The target was pyrimidine/purine nucleoside phosphorylase from Vibrio, an enzyme that cleaves nucleosides. Its sequence: MQEFEELKYVQSFIFFDGKSLIRDFVDPTGRKISYGFMLKGKFIWKAIGIERFSIFSGEAIFLFEGATVSVGAGEHVTIPHDVEFVVEVTSDLDYRCDYE

The site lay mostly on β-strands, where aromatic and aliphatic residues such as F15, I22, I44, W45 and F53 mixed with charged ones such as K46, E51 and E84.

The binder was a nanobody, numbered here sequentially and not by an antibody scheme. Its starting sequence: EVQLVESGGGLVQPGRSLTLSCAASGFTISGKIMGWYRQAPGKQRELVAAILNDVAIYIDSVRGRFTISRDNAKNSIYLQMNSLRPEDTALYYCARIINYRGGGREKVYWGQGTQVTVSS

At the outset, binder I33 in CDR1 and L52 in CDR2 rested against target I44 and E84, while CDR3 reached across target W45. Each variant was built on the best design so far, called the reference, and compared with it. All structures and binding changes here were computed, not measured.

L52D brought a large decline in predicted affinity. The leucine had lain against target I44, E84 and F85, and with aspartate the binder could not be placed reliably. A charge next to the acidic E84, in place of a nonpolar contact, was a plausible cause.

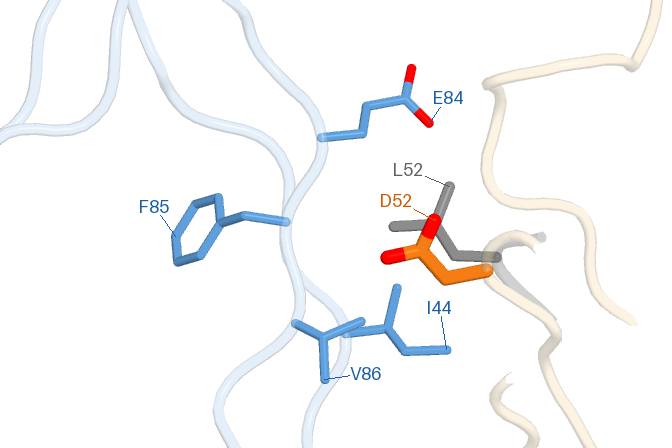
L52D laid onto the earlier design's pose, with the old side chain gray, the new one orange, and target I44, E84, F85 and V86 blue. Throughout, dashed lines are the polar contacts of just the one model drawn; the text follows the consensus of the predictions, so the two can differ.

With N99F in CDR3, the modelled interaction was favoured. Asparagine had only grazed target K46, whereas phenylalanine packed against I44 and W45 and made a backbone-to-backbone hydrogen bond with K46. Binder Y100 also reached K46 and binder R101 bonded to target Y95, though binder D60 lost its salt bridge to target K19. Covering nonpolar surface probably drove the gain, and N99F was carried forward.

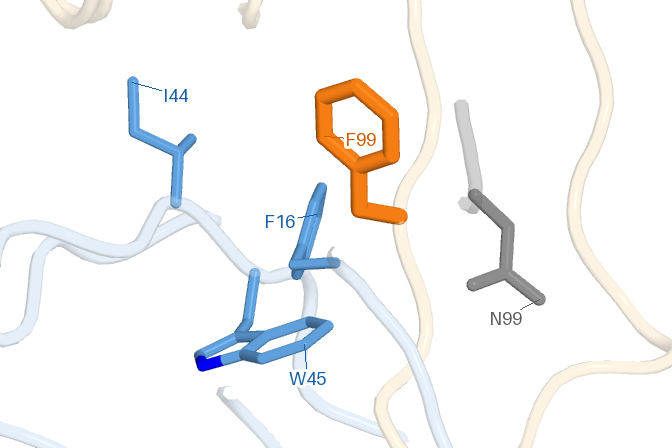
N99F with target F16, I44 and W45, the old binder laid onto the new pose.

In the G102L variant, predicted recognition was about the same. This CDR3 glycine had brushed target F13, and leucine leaned on target K32 and Y99. Binder R101 switched its hydrogen bond from target Y95 to Y99, and the backbone of binder G103 bonded to target D24. The added contacts brought no clear benefit, so the reference kept its glycine.

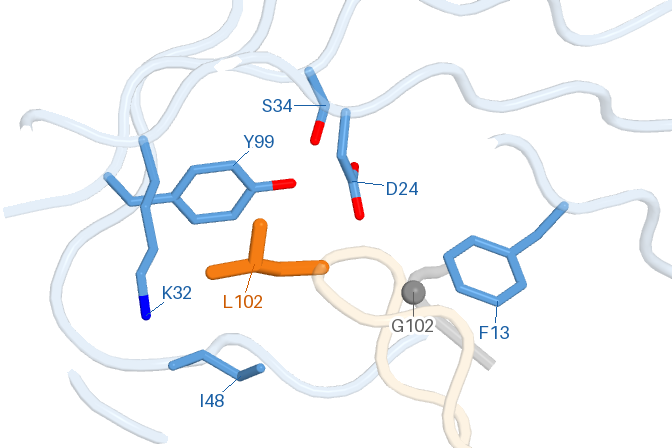
G102L among target F13, D24, K32, S34, I48 and Y99.

Computed affinity fell steeply with L52F. In the reference, the leucine touched target I44, E84, F85 and V86. The ring kept all but F85, while binder I33 lost target W45. Despite new contacts elsewhere, the bulkier residue may have fitted this patch poorly.

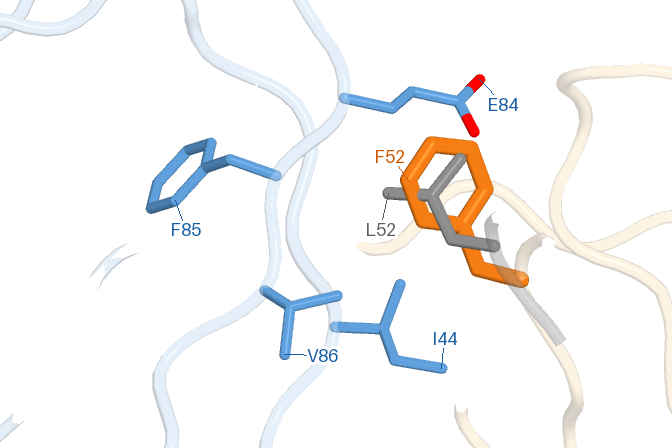
L52F beside target I44, E84, F85 and V86.

Under L52Y, the interaction was predicted to be strongly disfavoured. Tyrosine likewise held target I44, E84 and V86 and gave up F85. Its new hydrogen bond to the E84 backbone did not compensate, suggesting that leucine's shape mattered more in this pose.

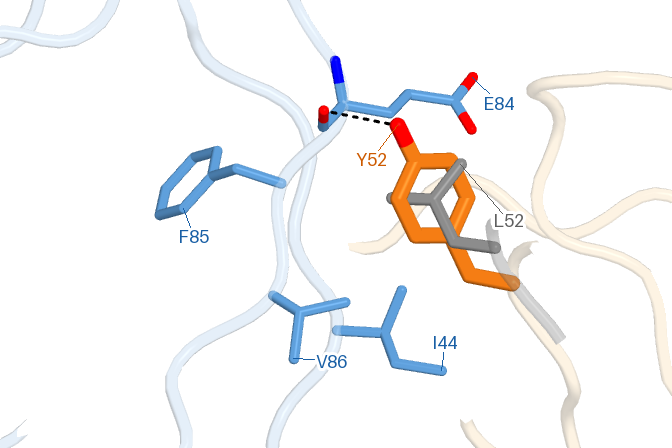
L52Y beside target I44, E84, F85 and V86.

Modelled recognition was much poorer with L52I+R101W. Isoleucine lost target F85 and V86. In CDR3, arginine had packed against target I22, W45 and F53 and formed a salt bridge with E51. Tryptophan gave up that bridge but kept the packing, spread onto target M38, Y95, C97 and Y99, and hydrogen-bonded to K46 and Y99. Broad contact did not rescue the pair, and neither mutation could be blamed alone.

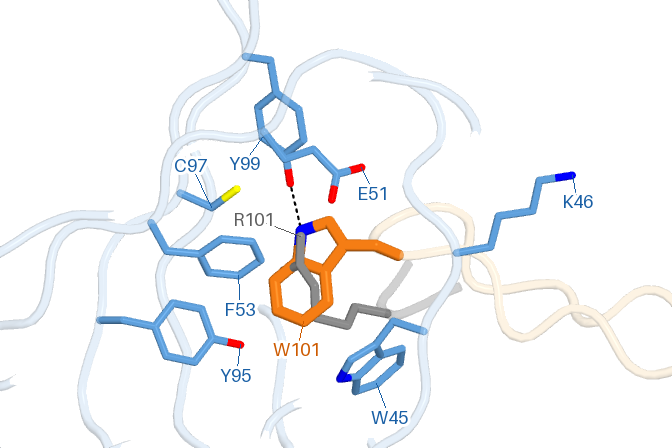
R101W among target W45, K46, E51, F53, Y95, C97 and Y99.

R101I improved predicted affinity over the reference. Isoleucine retained target I22, W45 and F53 and added packing with Y95 and C97, while the backbone of binder G102 bonded to target Y99. Arginine's salt bridge to E51 and hydrogen bond to Y95 disappeared, though the binder's D60 salt bridge returned. This largely hydrophobic pocket seemed to suit a compact nonpolar residue better than a charged one. R101I joined N99F in the reference.

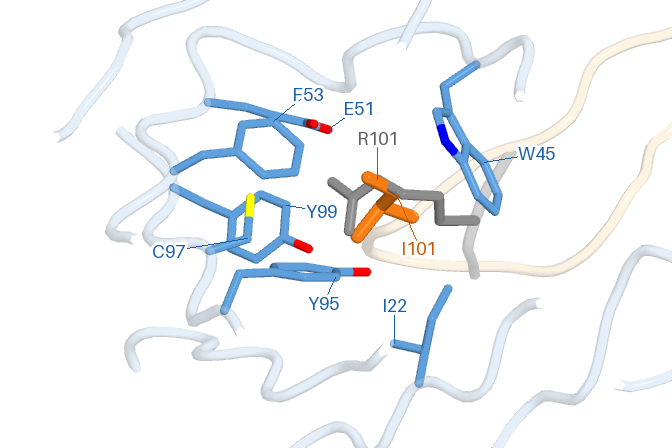
R101I among target I22, W45, E51, F53, Y95, C97 and Y99.

With I33K, the computed interaction was heavily disfavoured. The CDR1 isoleucine had contacted target I44, W45 and E84, with a backbone hydrogen bond to E84. The lysine variant yielded no dependable pose, perhaps because a long, charged side chain was hard to accommodate against I44 and W45.

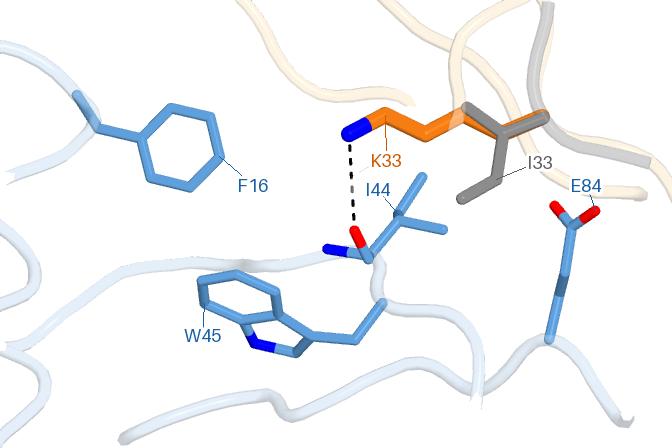
I33K near target F16, I44, W45 and E84.

In the G103E+G104F variant, predicted recognition was far poorer. Both CDR3 glycines had only skimmed the target, whereas glutamate now met target I48 and phenylalanine met target F13. These contacts did not explain the loss. The loop may have needed glycine's backbone freedom at one or both positions.

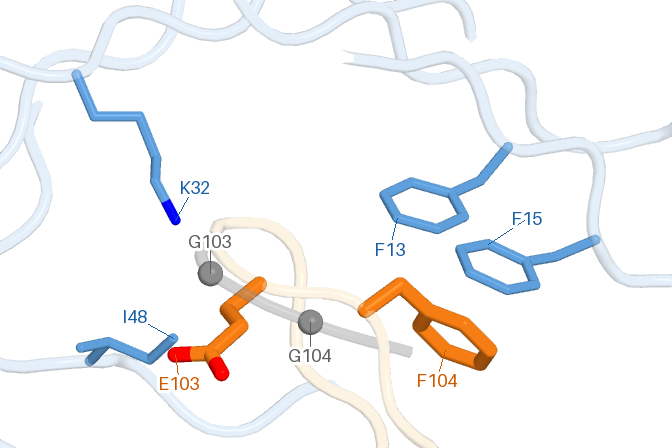
G103E+G104F with target F13, F15, K32 and I48.

Y100F caused a sharp drop in modelled affinity. Either ring at this CDR3 position rested on target K46 and I48, and binder G102 even gained a backbone hydrogen bond to target K32. The tyrosine hydroxyl appeared to matter, but the contacts did not show why.

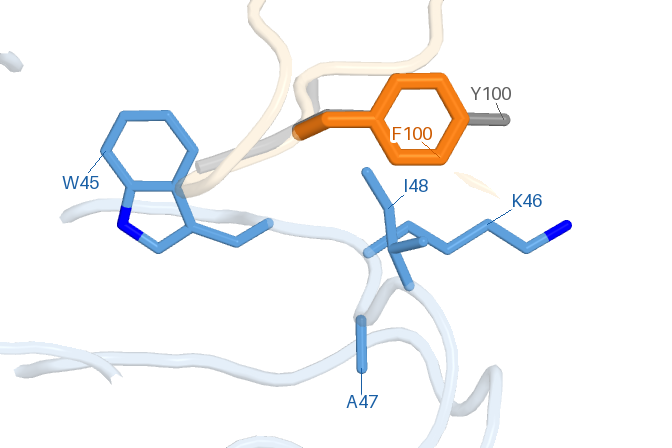
Y100F beside target W45, K46, A47 and I48.

Under F99A, the interaction was expected to be strongly disfavoured. In the reference, phenylalanine now sat against target F15, F16 and W45 and kept its backbone bond to K46. Alanine made no lasting contact, while binder Y100 lost target K46 and binder I101 lost target F53. The ring probably helped seat its neighbours too.

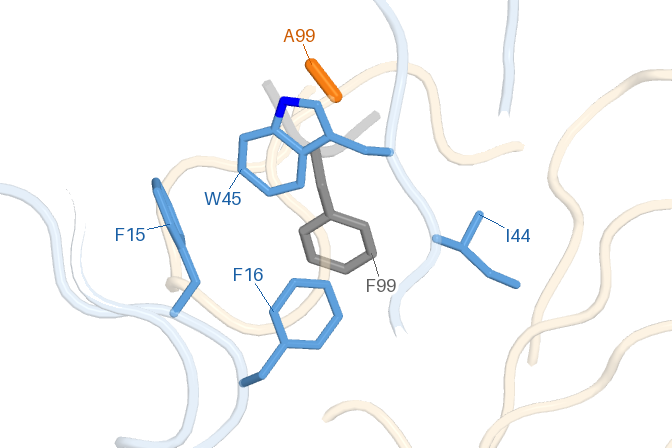
F99A with target F15, F16, I44 and W45.

Computed recognition was much poorer with I33L+L52V. The original residues had shared target I44 and E84, with I33 also reaching target W45 and L52 reaching F85 and V86. Although both replacements were nonpolar, no trustworthy pose emerged, and their effects could not be separated.

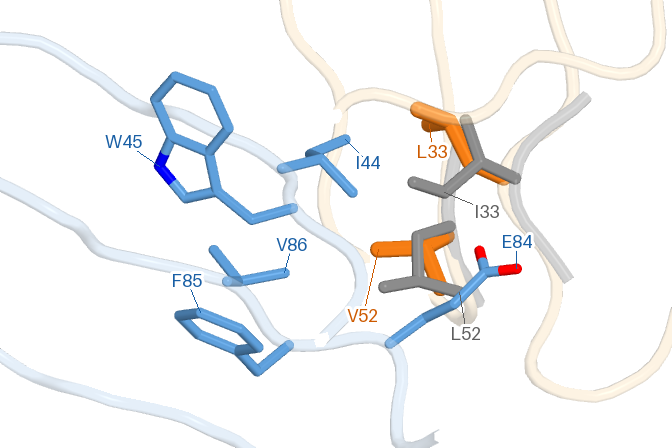
I33L+L52V with target I44, W45, E84, F85 and V86.

F99L lowered predicted affinity. Leucine preserved the contacts with target F15, F16 and W45 and the backbone bond to K46, although binder L52 slipped off target I44. The penalty was smaller than for alanine, suggesting that aliphatic bulk only partly replaced a ring among these aromatic residues.

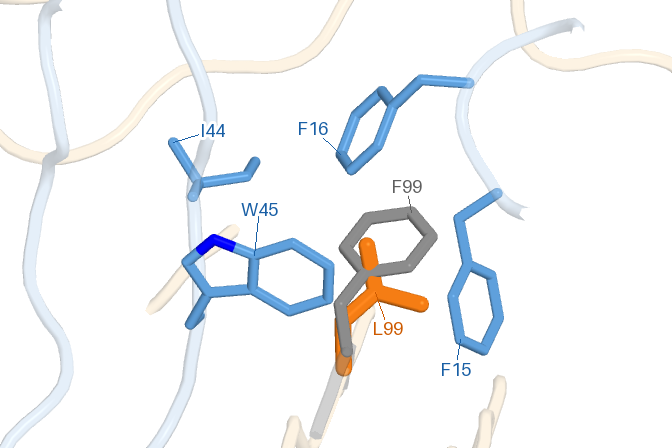
F99L with target F15, F16, I44 and W45.

With I33N+G102L, the modelled interaction was favoured, and the pose shifted. Asparagine kept target I44 but let go of W45 and E84. Leucine retained glycine's backbone bond to target Y99 and added packing against target K32, I48 and Y99. Binder L52 left target I44, E84 and F85, the binder's own K32 took up E84, and binder N53 reached target F16 and the backbone of K42.

G102L had been neutral in an earlier reference and I33N was never tried alone, so the gain could not be assigned to either. Both were carried forward.

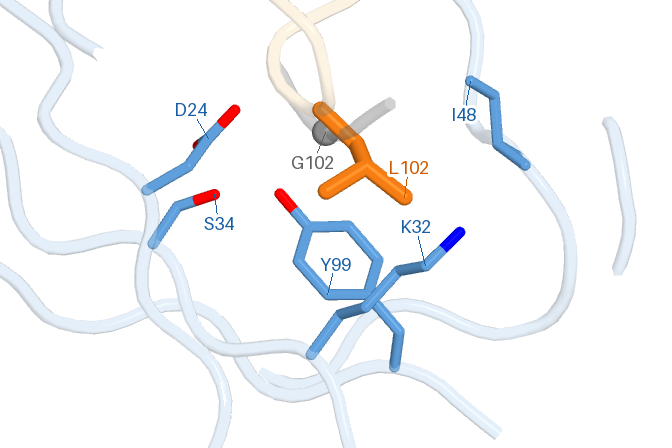
G102L among target D24, K32, S34, I48 and Y99.

In the L102P variant, predicted recognition was far poorer. Leucine had touched target K32, I48 and Y99, and proline left the binder without a reliable placement. Proline restricts the backbone and lacks an amide hydrogen, so it may have distorted the loop or broken the bond to Y99.

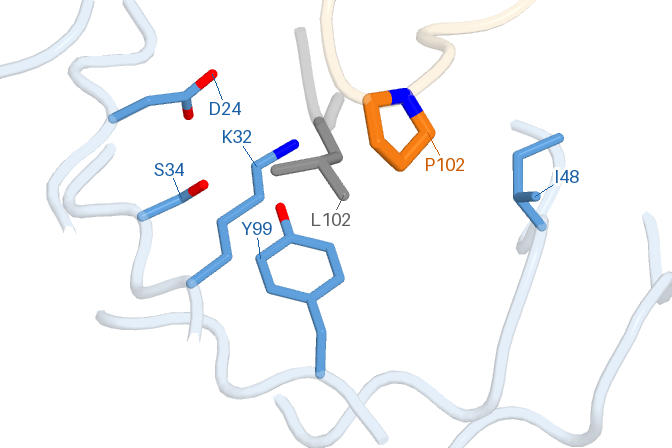
L102P among target D24, K32, S34, I48 and Y99.

I98Y produced a large decline in computed affinity. This CDR3 isoleucine had rested on target K46, and with tyrosine the complex could not be modelled with confidence. The larger ring possibly crowded the interface.

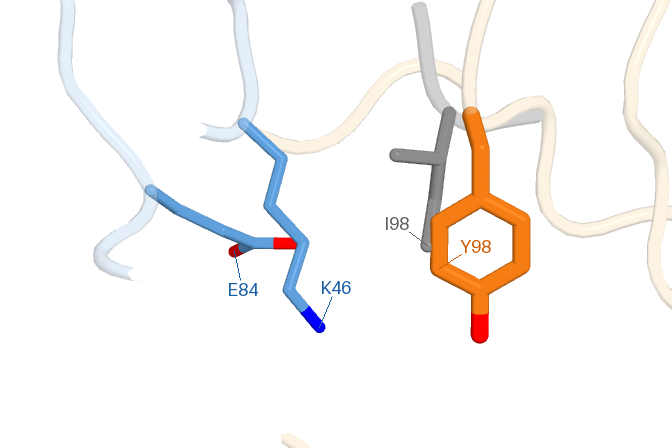
I98Y laid onto the earlier design's pose, with target K46 and E84.

The best design overall was I33N+N99F+R101I+G102L, which had a confidently modelled interface and was predicted to bind far better than the start. Its sequence: EVQLVESGGGLVQPGRSLTLSCAASGFTISGKNMGWYRQAPGKQRELVAAILNDVAIYIDSVRGRFTISRDNAKNSIYLQMNSLRPEDTALYYCARIIFYILGGREKVYWGQGTQVTVSS

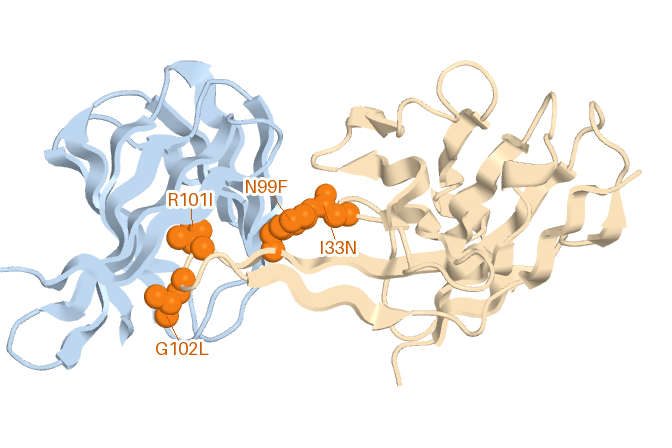
The whole final complex, with the target pale blue, the binder pale orange, and side chains that differ from the start as orange spheres.

Against this target, the predictions favoured an interface carried by a largely hydrophobic stretch of CDR3. They preferred phenylalanine at binder position 99, against target F15, F16 and W45, and isoleucine at 101, against target I22, W45 and F53. Isoleucine at 98 and tyrosine at 100 covered target K46, and leucine at 102 was favoured in company with asparagine at 33. Backbone hydrogen bonds tied the loop to target K46, Y99 and D24. Polar contacts completed the final model, with binder K32 and R96 pairing with target E84, and binder N53 and D54 engaging target K42.

The predictions argued against smaller residues at binder position 99, phenylalanine at 100, tyrosine at 98, proline at 102, lysine at 33, and the G103E+G104F pair. Every variant that replaced L52 also fared far worse, although all were tried before the pose shifted. Above all, they favoured well-fitted nonpolar side chains around target W45, since extra bulk and extra contacts alone were no guide to improvement.